The binder covers a largely helical, partly nonpolar surface of an antibiotic biosynthesis monooxygenase from Terriglobales, together with the neighbouring strands. It is a nanobody (VHH), and residues are numbered sequentially along each chain rather than by an antibody convention. All structures and effects on binding are computed, not measured, and may be mistaken.

Target sequence: MDHAVVLDVHMEAVPGRELELEKALLALVAPTREEPGCLTYLLHRNQEHSGRFLFYEKFRDQAALEAHLATSHFQKFAALRAAGNDPVAVVTVTKWNVVE

Starting nanobody: QVQLQESGGGLVQAGGSLRLSCAASGSVGILVAATWYRQAPGKQREWVATMYIAGDTDYASSVEGRFTLSRDNAKNTVYLQMNSLKPEDTAVYYCNLIFLYHLYWGQGTQVTVSS

In silico complex, binder last:
């Protein structure tokens, strides 16, 4: 586990597209949790702003993260965003080291 | 900070070739996808080609067989080789790169194909 990749991913929807973004993010959850290298994959909605979401993600190692990015479910999400009508207005990714 | 530099556009006669470059600078993560779009005056933006993380590619039917995507990982650069150019290929070409969860768009480069 000292090779684990730990991320938090904060996303804000384009105003008026909050439900569309939530649906797209929800579609990632079950298939990602089935990936052999996925240890944790939790989706949160902000209590005060329904258009703000947080993923907490943990993968076994760097190779597991790369496998996740190559999955059909992740590639569909990436394609949705790249199609010229991206429902995500803001994204922030922070990487973490496990301390205990 | 990631910055995209598009280059390689210009004026070319029909039947000629151009190679577009889209270079990412700064600290980049894992390249998930690279996509080229184009937009001619008065028309909607059109998908041209996509390269995925594993290196497999897809092309619009209008360019398949004439355009080829490639990448140079050492330079963090994606290329669009455009052969057998036609006046219909005249457009501003836009590069979109996805690193992890972040999307980056280039500013666009003009390609003009004269008859």
């Amino acid at each position: 586990m000292d090779h684990a990749v730990v991320l938090d991913v904060h996303m804000e929807a384009v105003p008026g597209r909050e439900l569309e973004l939530e649906k797209a993010l929800l579609a990632l959850v079950a298939p990602t949790r089935e990936e052999p290298g996925c240890l944790t994959y939790l989706l949160h909605r902000n209590q005060e702003h329904s258009g703000r979401f947080l993923f907490y993600e943990k993968f076994r190692d760097q190779a597991a993260l790369e496998a996740h990015l190559a999955t059909s479910h992740f590639q569909k999400f990436a394609a949705l965003r790249a199609a010229g009508n991206d429902p995500v207005a803001v994204v922030t990714v922070t990487k973490w080291n496990v301390v205990e | 900070q990631v910055q995209l530099q598009e280059s390689g556009g210009g004026l070319v006669q029909a039947g000629g070739s151009l190679r577009l470059s889209c270079a990412a600078s700064g600290s980049v993560g894992i390249l998930v996808a690279a996509t080229w779009y184009r937009q001619a005056p008065g028309k909607q933006r059109e998908w041209v080609a996509t390269m995925y993380i594993a290196g497999d590619t897809d092309y619009a039917s209008s360019v398949e067989g004439r355009f080829t995507l490639s990448r140079d990982n050492a330079k963090n650069t994606v290329y669009l080789q455009m052969n057998s150019l036609k006046p219909e290929d005249t457009a501003v070409y836009y590069c979109n790169l996805i690193f992890l969860y972040h999307l980056y768009w280039g500013q666009g480069t003009q390609v003009t194909v004269s008859s």

At the outset, the binder's CDR1 and CDR2 lie against the target's helical stretch around Leu69 and Gln75. CDR3 spans the helical residues near Arg81 and strand residues such as Val9 and Val93, while framework Tyr37 meets the target's Ala82. Each variant is built on, and compared with, the best design so far, called the working design.

The first variant, Y52F/I53F/Y101L, is predicted to strengthen binding. In CDR2, Phe52 keeps the contact with the target's Gln75 and adds Ala79, and Phe53 extends beyond Leu69 and Ala70 to Glu66. In CDR3, Leu101 stays among the target's Val9, Met11, Phe74 and Val93 but gives up Phe77 and the hydrogen bond to Glu57. The binder's Val32 also loses its backbone hydrogen bond to Gln75. The gain cannot be assigned to any one change here, and all three enter the working design.

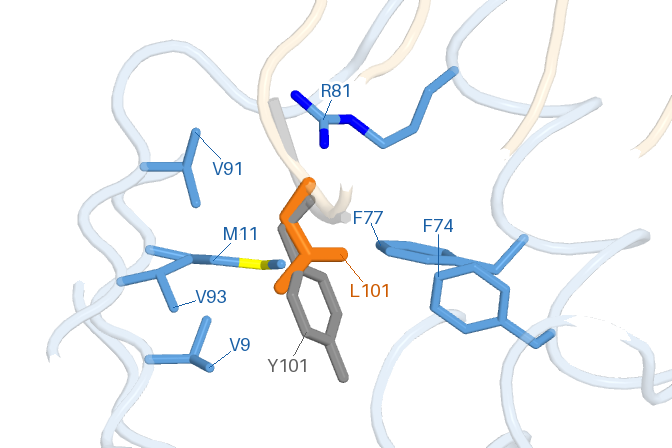
Y101L near target Val9, Met11, Phe74 and Val93, with the old side chain in gray, the new one in orange and target residues in blue. The close-ups each come from a single predicted structure, whose polar contacts are dashed; the text counts only contacts that most of the models share.

I30V/V32Y/N96M is predicted to weaken binding greatly. In the working design, Ile30 and Val32 of CDR1 rest against the target's Leu69, Val32 also meets Phe74, and Asn96 of CDR3 grazes Ala82. The variant cannot be placed reliably on the target, so the responsible change is unknown.

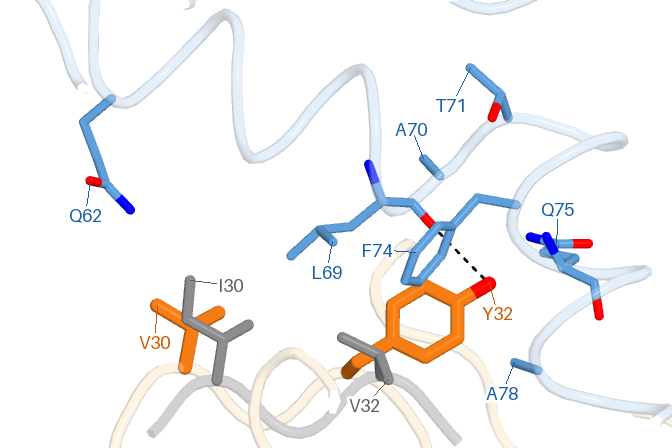
V32Y and I30V beside target Leu69, Phe74 and Gln75.

N96Y alone also brings a large predicted loss of binding. The light contact of Asn96 with the target's Ala82 gives way to a tyrosine with no stable partner, and the binder's His102 loses its hydrogen bond to the Val91 backbone. A bulky ring here may disturb how CDR3 sits.

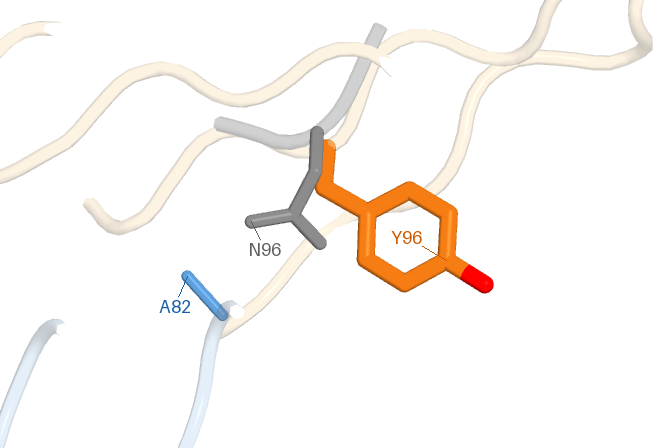
N96Y beside target Ala82.

With I98V/L100N/L103G, predicted binding is much weaker. These changes shorten, make polar or remove the CDR3 side chains that cover the target's Ala78 (Ile98), Leu69 and Val93 (Leu100), and Arg81 (Leu103). Lost nonpolar contact is a plausible cause, but no dependable complex emerges to test that reading.

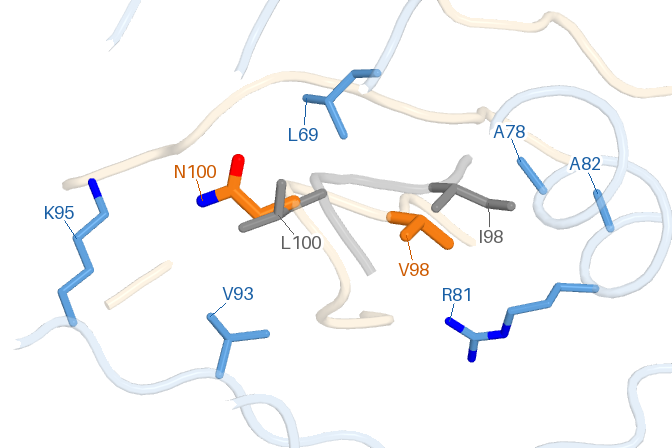
L100N and I98V with target Leu69, Ala78 and Val93.

H102F is predicted to weaken binding. His102 lies against the target's Val91 and Val93 and hydrogen-bonds to the Val91 backbone. Phenylalanine retains both neighbours and adds Thr92, but its ring cannot form that bond. The polar link to the strand seems worth more than the added surface.

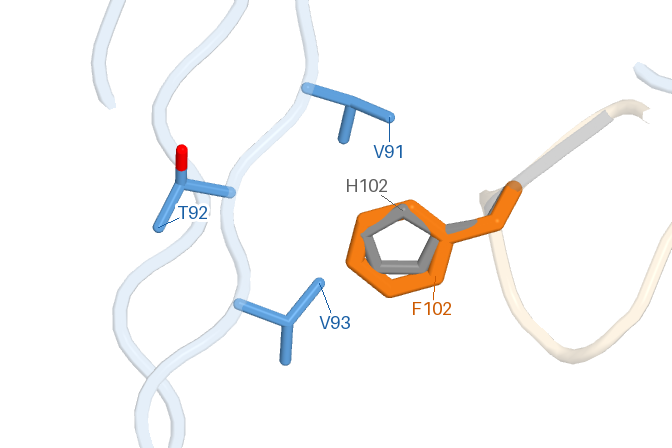
H102F against target Val91, Thr92 and Val93.

F53Y leaves predicted binding essentially unchanged. Tyrosine covers the target's Glu66, Leu69 and Ala70 as phenylalanine does, and its hydroxyl adds a hydrogen bond to Glu66. That bond may only replace ones both groups would make with water. The working design keeps Phe53.

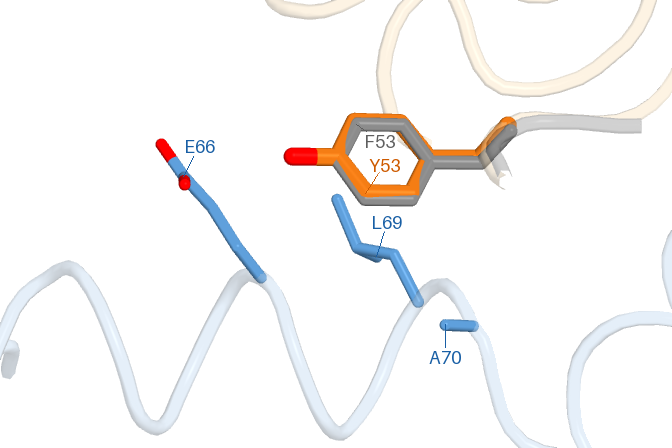
F53Y with target Glu66, Leu69 and Ala70.

L100F likewise makes no appreciable difference to predicted binding. The ring preserves the leucine's contacts with the target's Leu69 and Val93 and also reaches Leu7. This nonpolar patch apparently accepts the larger side chain without rewarding it, and Leu100 stays.

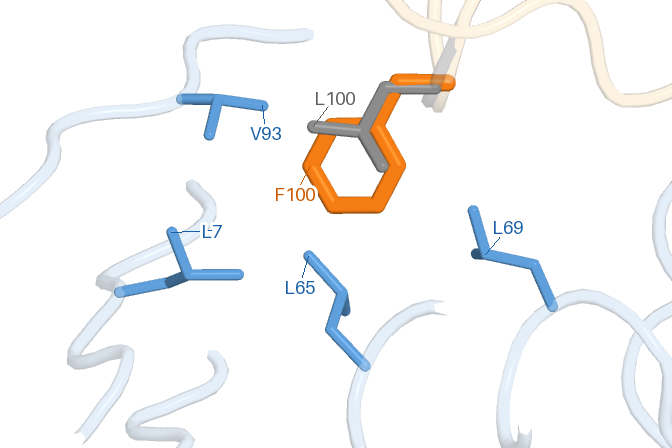
L100F among target Leu7, Leu69 and Val93.

A54G/N96K/L101I is predicted to weaken binding severely. Beforehand, the binder's Ala54 brushes the target's Ala70 and Gln75, Asn96 brushes Ala82, and Leu101 sits in the pocket around Val9 and Phe74. The variant's placement is too uncertain to show new contacts. Its larger residue at position 96 recalls N96Y, although the added flexibility at 54 or altered branching at 101 could also matter.

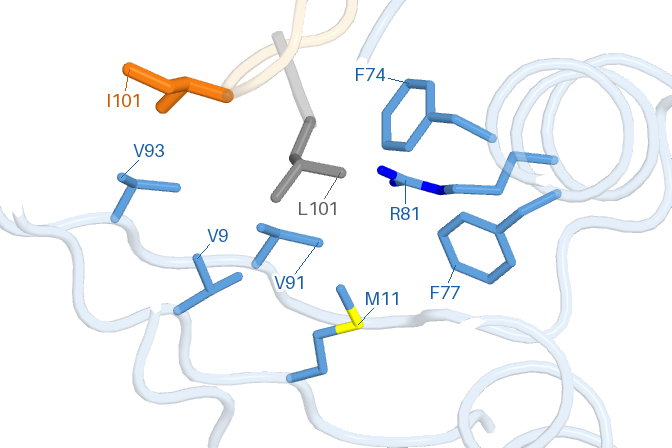
L101I near target Val9, Met11, Phe74 and Val93.

For F52Y/F53K/H102G, the prediction is a steep fall in binding. The variant adds a hydroxyl to the ring beside the target's Gln75 and Ala79, swaps the ring over Leu69 and Ala70 for a charged chain, and removes the side chain that bonds to Val91. No credible bound arrangement is found, so these effects cannot be separated.

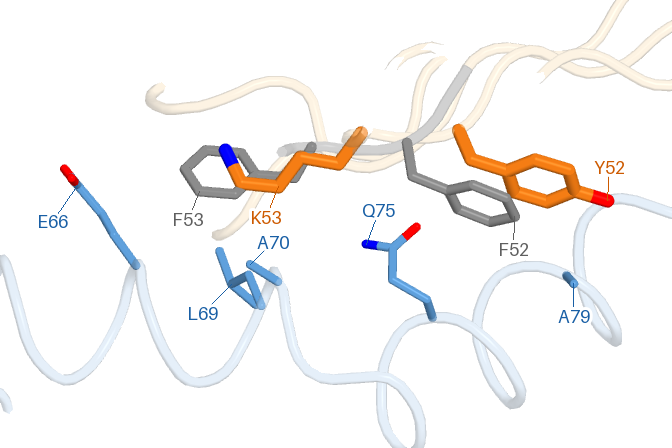
F53K and F52Y with target Glu66, Leu69, Ala70, Gln75 and Ala79.

L101Y, which restores the starting residue, is predicted to strengthen binding. Tyrosine keeps the leucine's contacts with the target's Val9, Met11, Phe74 and Val93, as well as the backbone hydrogen bond to Arg81. It also regains Phe77 and the hydrogen bond to Glu57. A nonpolar pocket containing a carboxylate appears well matched to a ring tipped with a hydroxyl. The first variant's gain therefore probably comes from CDR2, despite Y101L. Tyr101 returns to the working design.

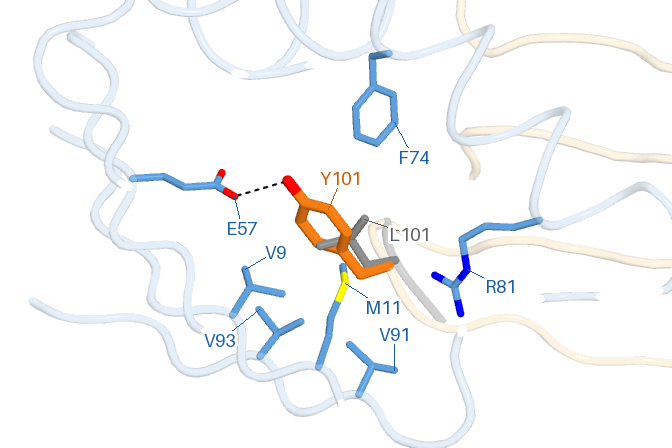
L101Y with target Val9, Met11, Glu57, Phe74 and Val93.

Binding is predicted to weaken with F53L. Leucine still touches the target's Leu69 and Ala70 but falls short of Glu66. New contacts of the binder's Ile30 with Glu66 and Tyr101 with Glu57 do not compensate. Since tyrosine is tolerated here, the breadth of an aromatic ring seems to be what suits this helical face.

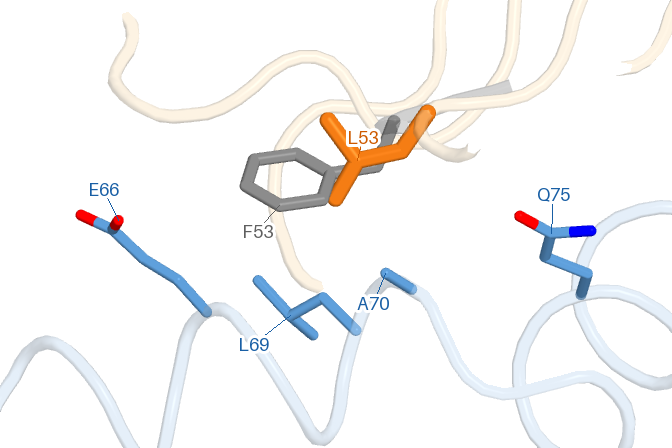
F53L beside target Glu66, Leu69 and Ala70.

F53R/A54F/D56E is predicted to weaken binding substantially. Arg53 forms a salt bridge with the target's Glu66 but abandons Leu69 and Ala70. Phe54 settles against Ala70, while Glu56 loses the hydrogen bond that Asp56 makes to Gln75, and the binder's Phe52 slips off Ala79. Whichever change dominates, the new charge pair does not offset the losses.

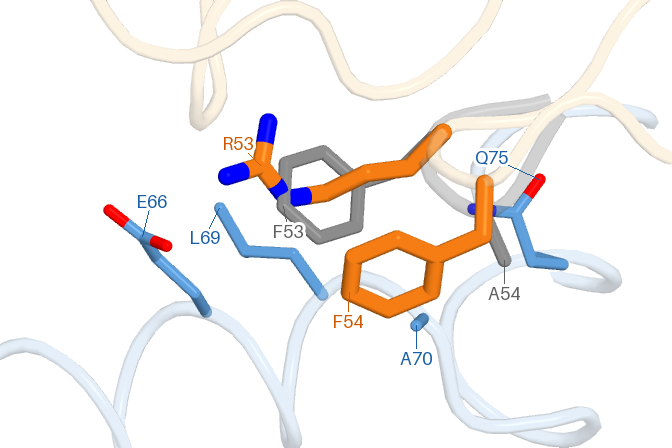
F53R and A54F with target Glu66, Leu69, Ala70 and Gln75.

On its own, F52Y lowers predicted affinity. The tyrosine stays against the target's Gln75 but loses Ala79, and its hydroxyl finds no hydrogen-bond partner on the target. This suggests that Y52F contributes to the first variant's gain.

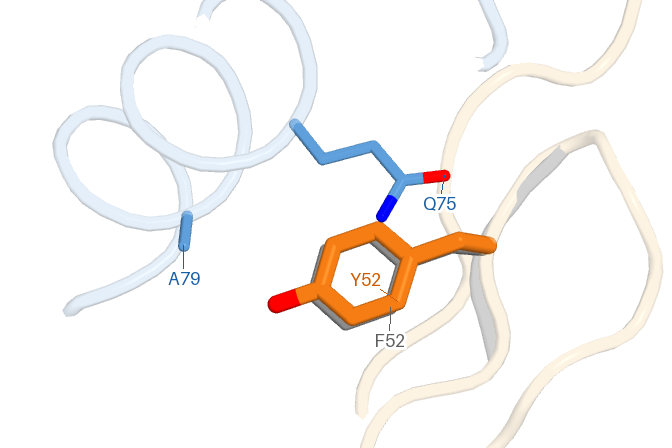
F52Y beside target Gln75 and Ala79.

L100K/Y101F/L103I is predicted to bind far more weakly. It puts a charge where Leu100 meets the target's Leu69, removes the hydroxyl that bonds to Glu57, and reshapes the side chain lying against Arg81 and Asp86. Any of these could be costly, and the modelled complex is too unreliable to distinguish them.

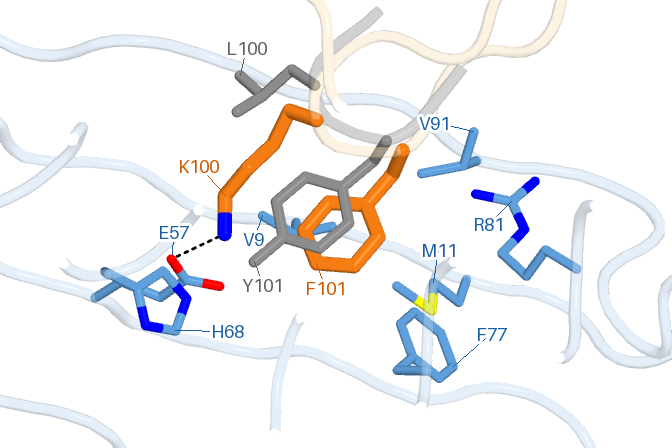
Y101F and L100K with target Val9, Met11, Glu57, Phe77 and Arg81.

F52M is predicted to weaken binding. Like tyrosine, the flexible methionine keeps the target's Gln75 and loses Ala79. The shared pattern suggests that, in this working design, the value of Phe52 lies in covering Ala79.

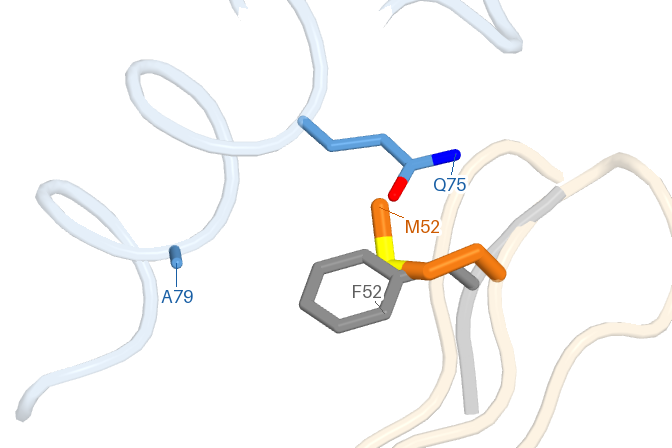
F52M beside target Gln75 and Ala79.

A33Y is predicted to strengthen binding greatly. The CDR1 alanine only skims the target's Ala78, whereas tyrosine lies across Ala78, Ala79 and Ala82. Such small side chains leave a flat stretch of helix that an aromatic ring can plausibly cover well. The binder's Val32 and Phe53 gain backbone hydrogen bonds to Gln75, and Ile30 reaches Glu66. In exchange, Tyr37 loses its contact and hydrogen bond with Ala83, and Phe52 gives up Ala79. Tyr33 joins the working design.

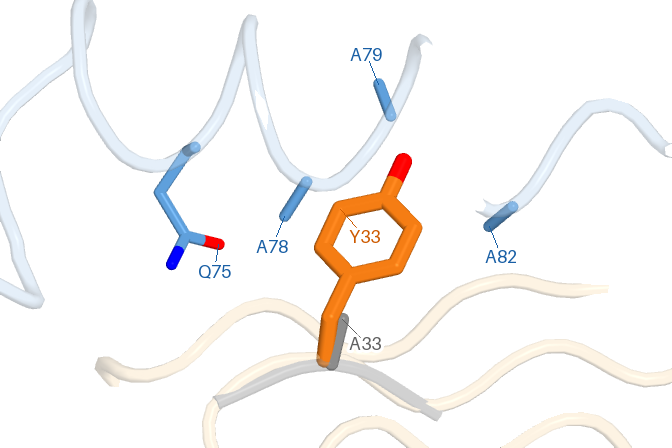
A33Y with target Gln75, Ala78, Ala79 and Ala82.

F52T has no clear effect on predicted binding. Threonine makes only a glancing contact with the target's Gln75, and the binder's Ile30 loses Glu66. With Tyr33 now covering Ala79, the ring at position 52 may have become dispensable, which would reconcile this result with F52Y and F52M. Phe52 is retained.

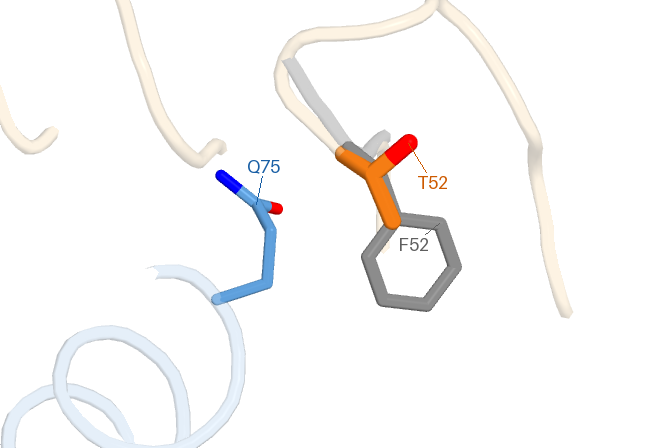
F52T beside target Gln75.

Y33Q is predicted to weaken binding. Glutamine keeps the target's Ala78 and Ala79 and forms hydrogen bonds to Gln75 and the Ala79 backbone, but it no longer reaches Ala82. The binder's Tyr37 moves against Ala82, and Ile30 leaves Glu66. Broad coverage by a ring appears to serve this alanine-rich patch better than added polar bonds.

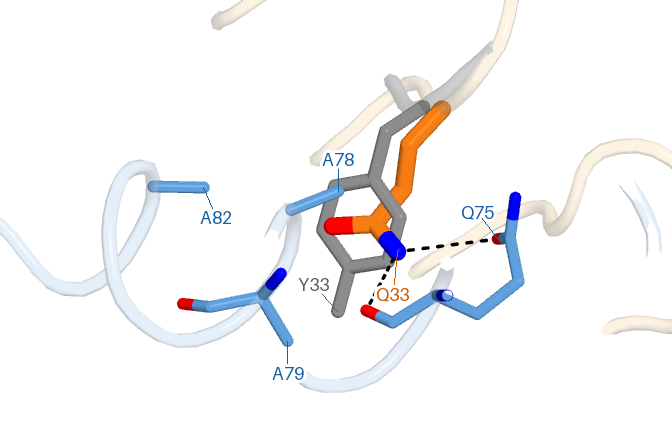
Y33Q with target Gln75, Ala78, Ala79 and Ala82.

Predicted binding also declines with Y33M/F53I/Y101H. Met33 misses the target's Ala82, Ile53 loses Glu66 and the backbone bond to Gln75, and His101 stays in the pocket without reaching Phe77 or Glu57. Gains elsewhere, including a hydrogen bond from the binder's Asn96 to the Ala82 backbone, are not enough. The losses resemble those of earlier substitutions at these positions, though their individual shares are unresolved.

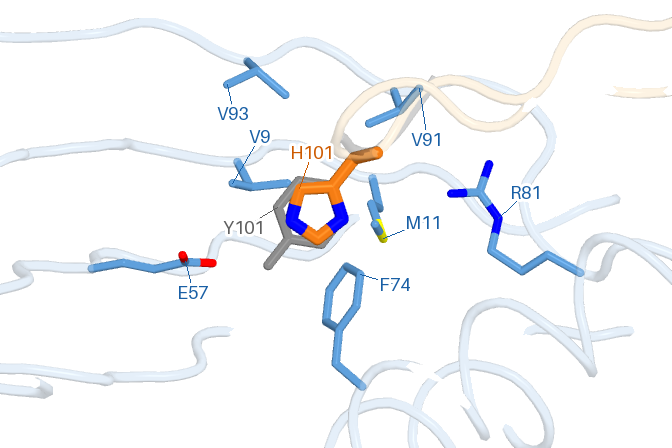
Y101H with target Val9, Met11, Glu57, Phe74 and Val93.

The best design overall differs from the start by A33Y/Y52F/I53F. It is predicted to bind much more strongly than the starting nanobody, and its interface is modelled with confidence.

Final nanobody: QVQLQESGGGLVQAGGSLRLSCAASGSVGILVYATWYRQAPGKQREWVATMFFAGDTDYASSVEGRFTLSRDNAKNTVYLQMNSLKPEDTAVYYCNLIFLYHLYWGQGTQVTVSS

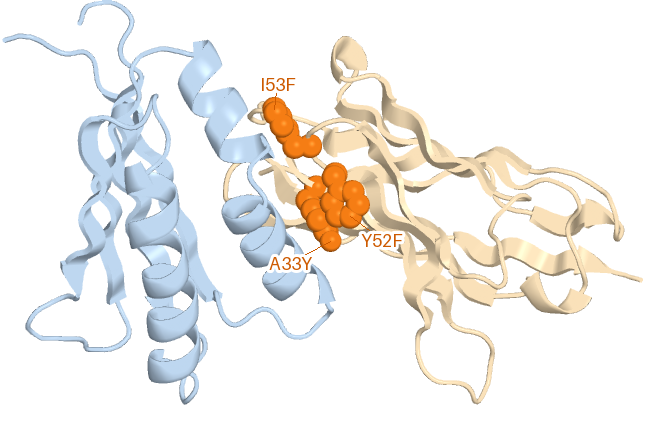
The whole final complex, with the target in pale blue, the binder in pale orange and side chains that differ from the start as orange spheres.

For this target, the predictions favor aromatic rings over the small helical side chains and selected hydrogen bonds toward the strands. Binder position 33 does best with tyrosine across Ala78, Ala79 and Ala82, and position 53 with phenylalanine or tyrosine over Glu66, Leu69 and Ala70. Position 101 favors tyrosine, which occupies the nonpolar pocket and bonds to Glu57, and position 102 favors histidine, which bonds to the Val91 backbone. Position 100 accepts leucine or phenylalanine, and position 52 tolerates threonine once Tyr33 is present. The binder's Ile30, Val32, Ile98 and Leu103 supply further nonpolar contact and are prudent to keep, although they are altered only in combinations.

The predictions argue against a bulky replacement for Asn96, against giving up the hydrogen bonds of Tyr101 or His102, and against trading the rings at positions 33 and 53 for aliphatic or polar chains, even when these offer a new hydrogen bond or salt bridge.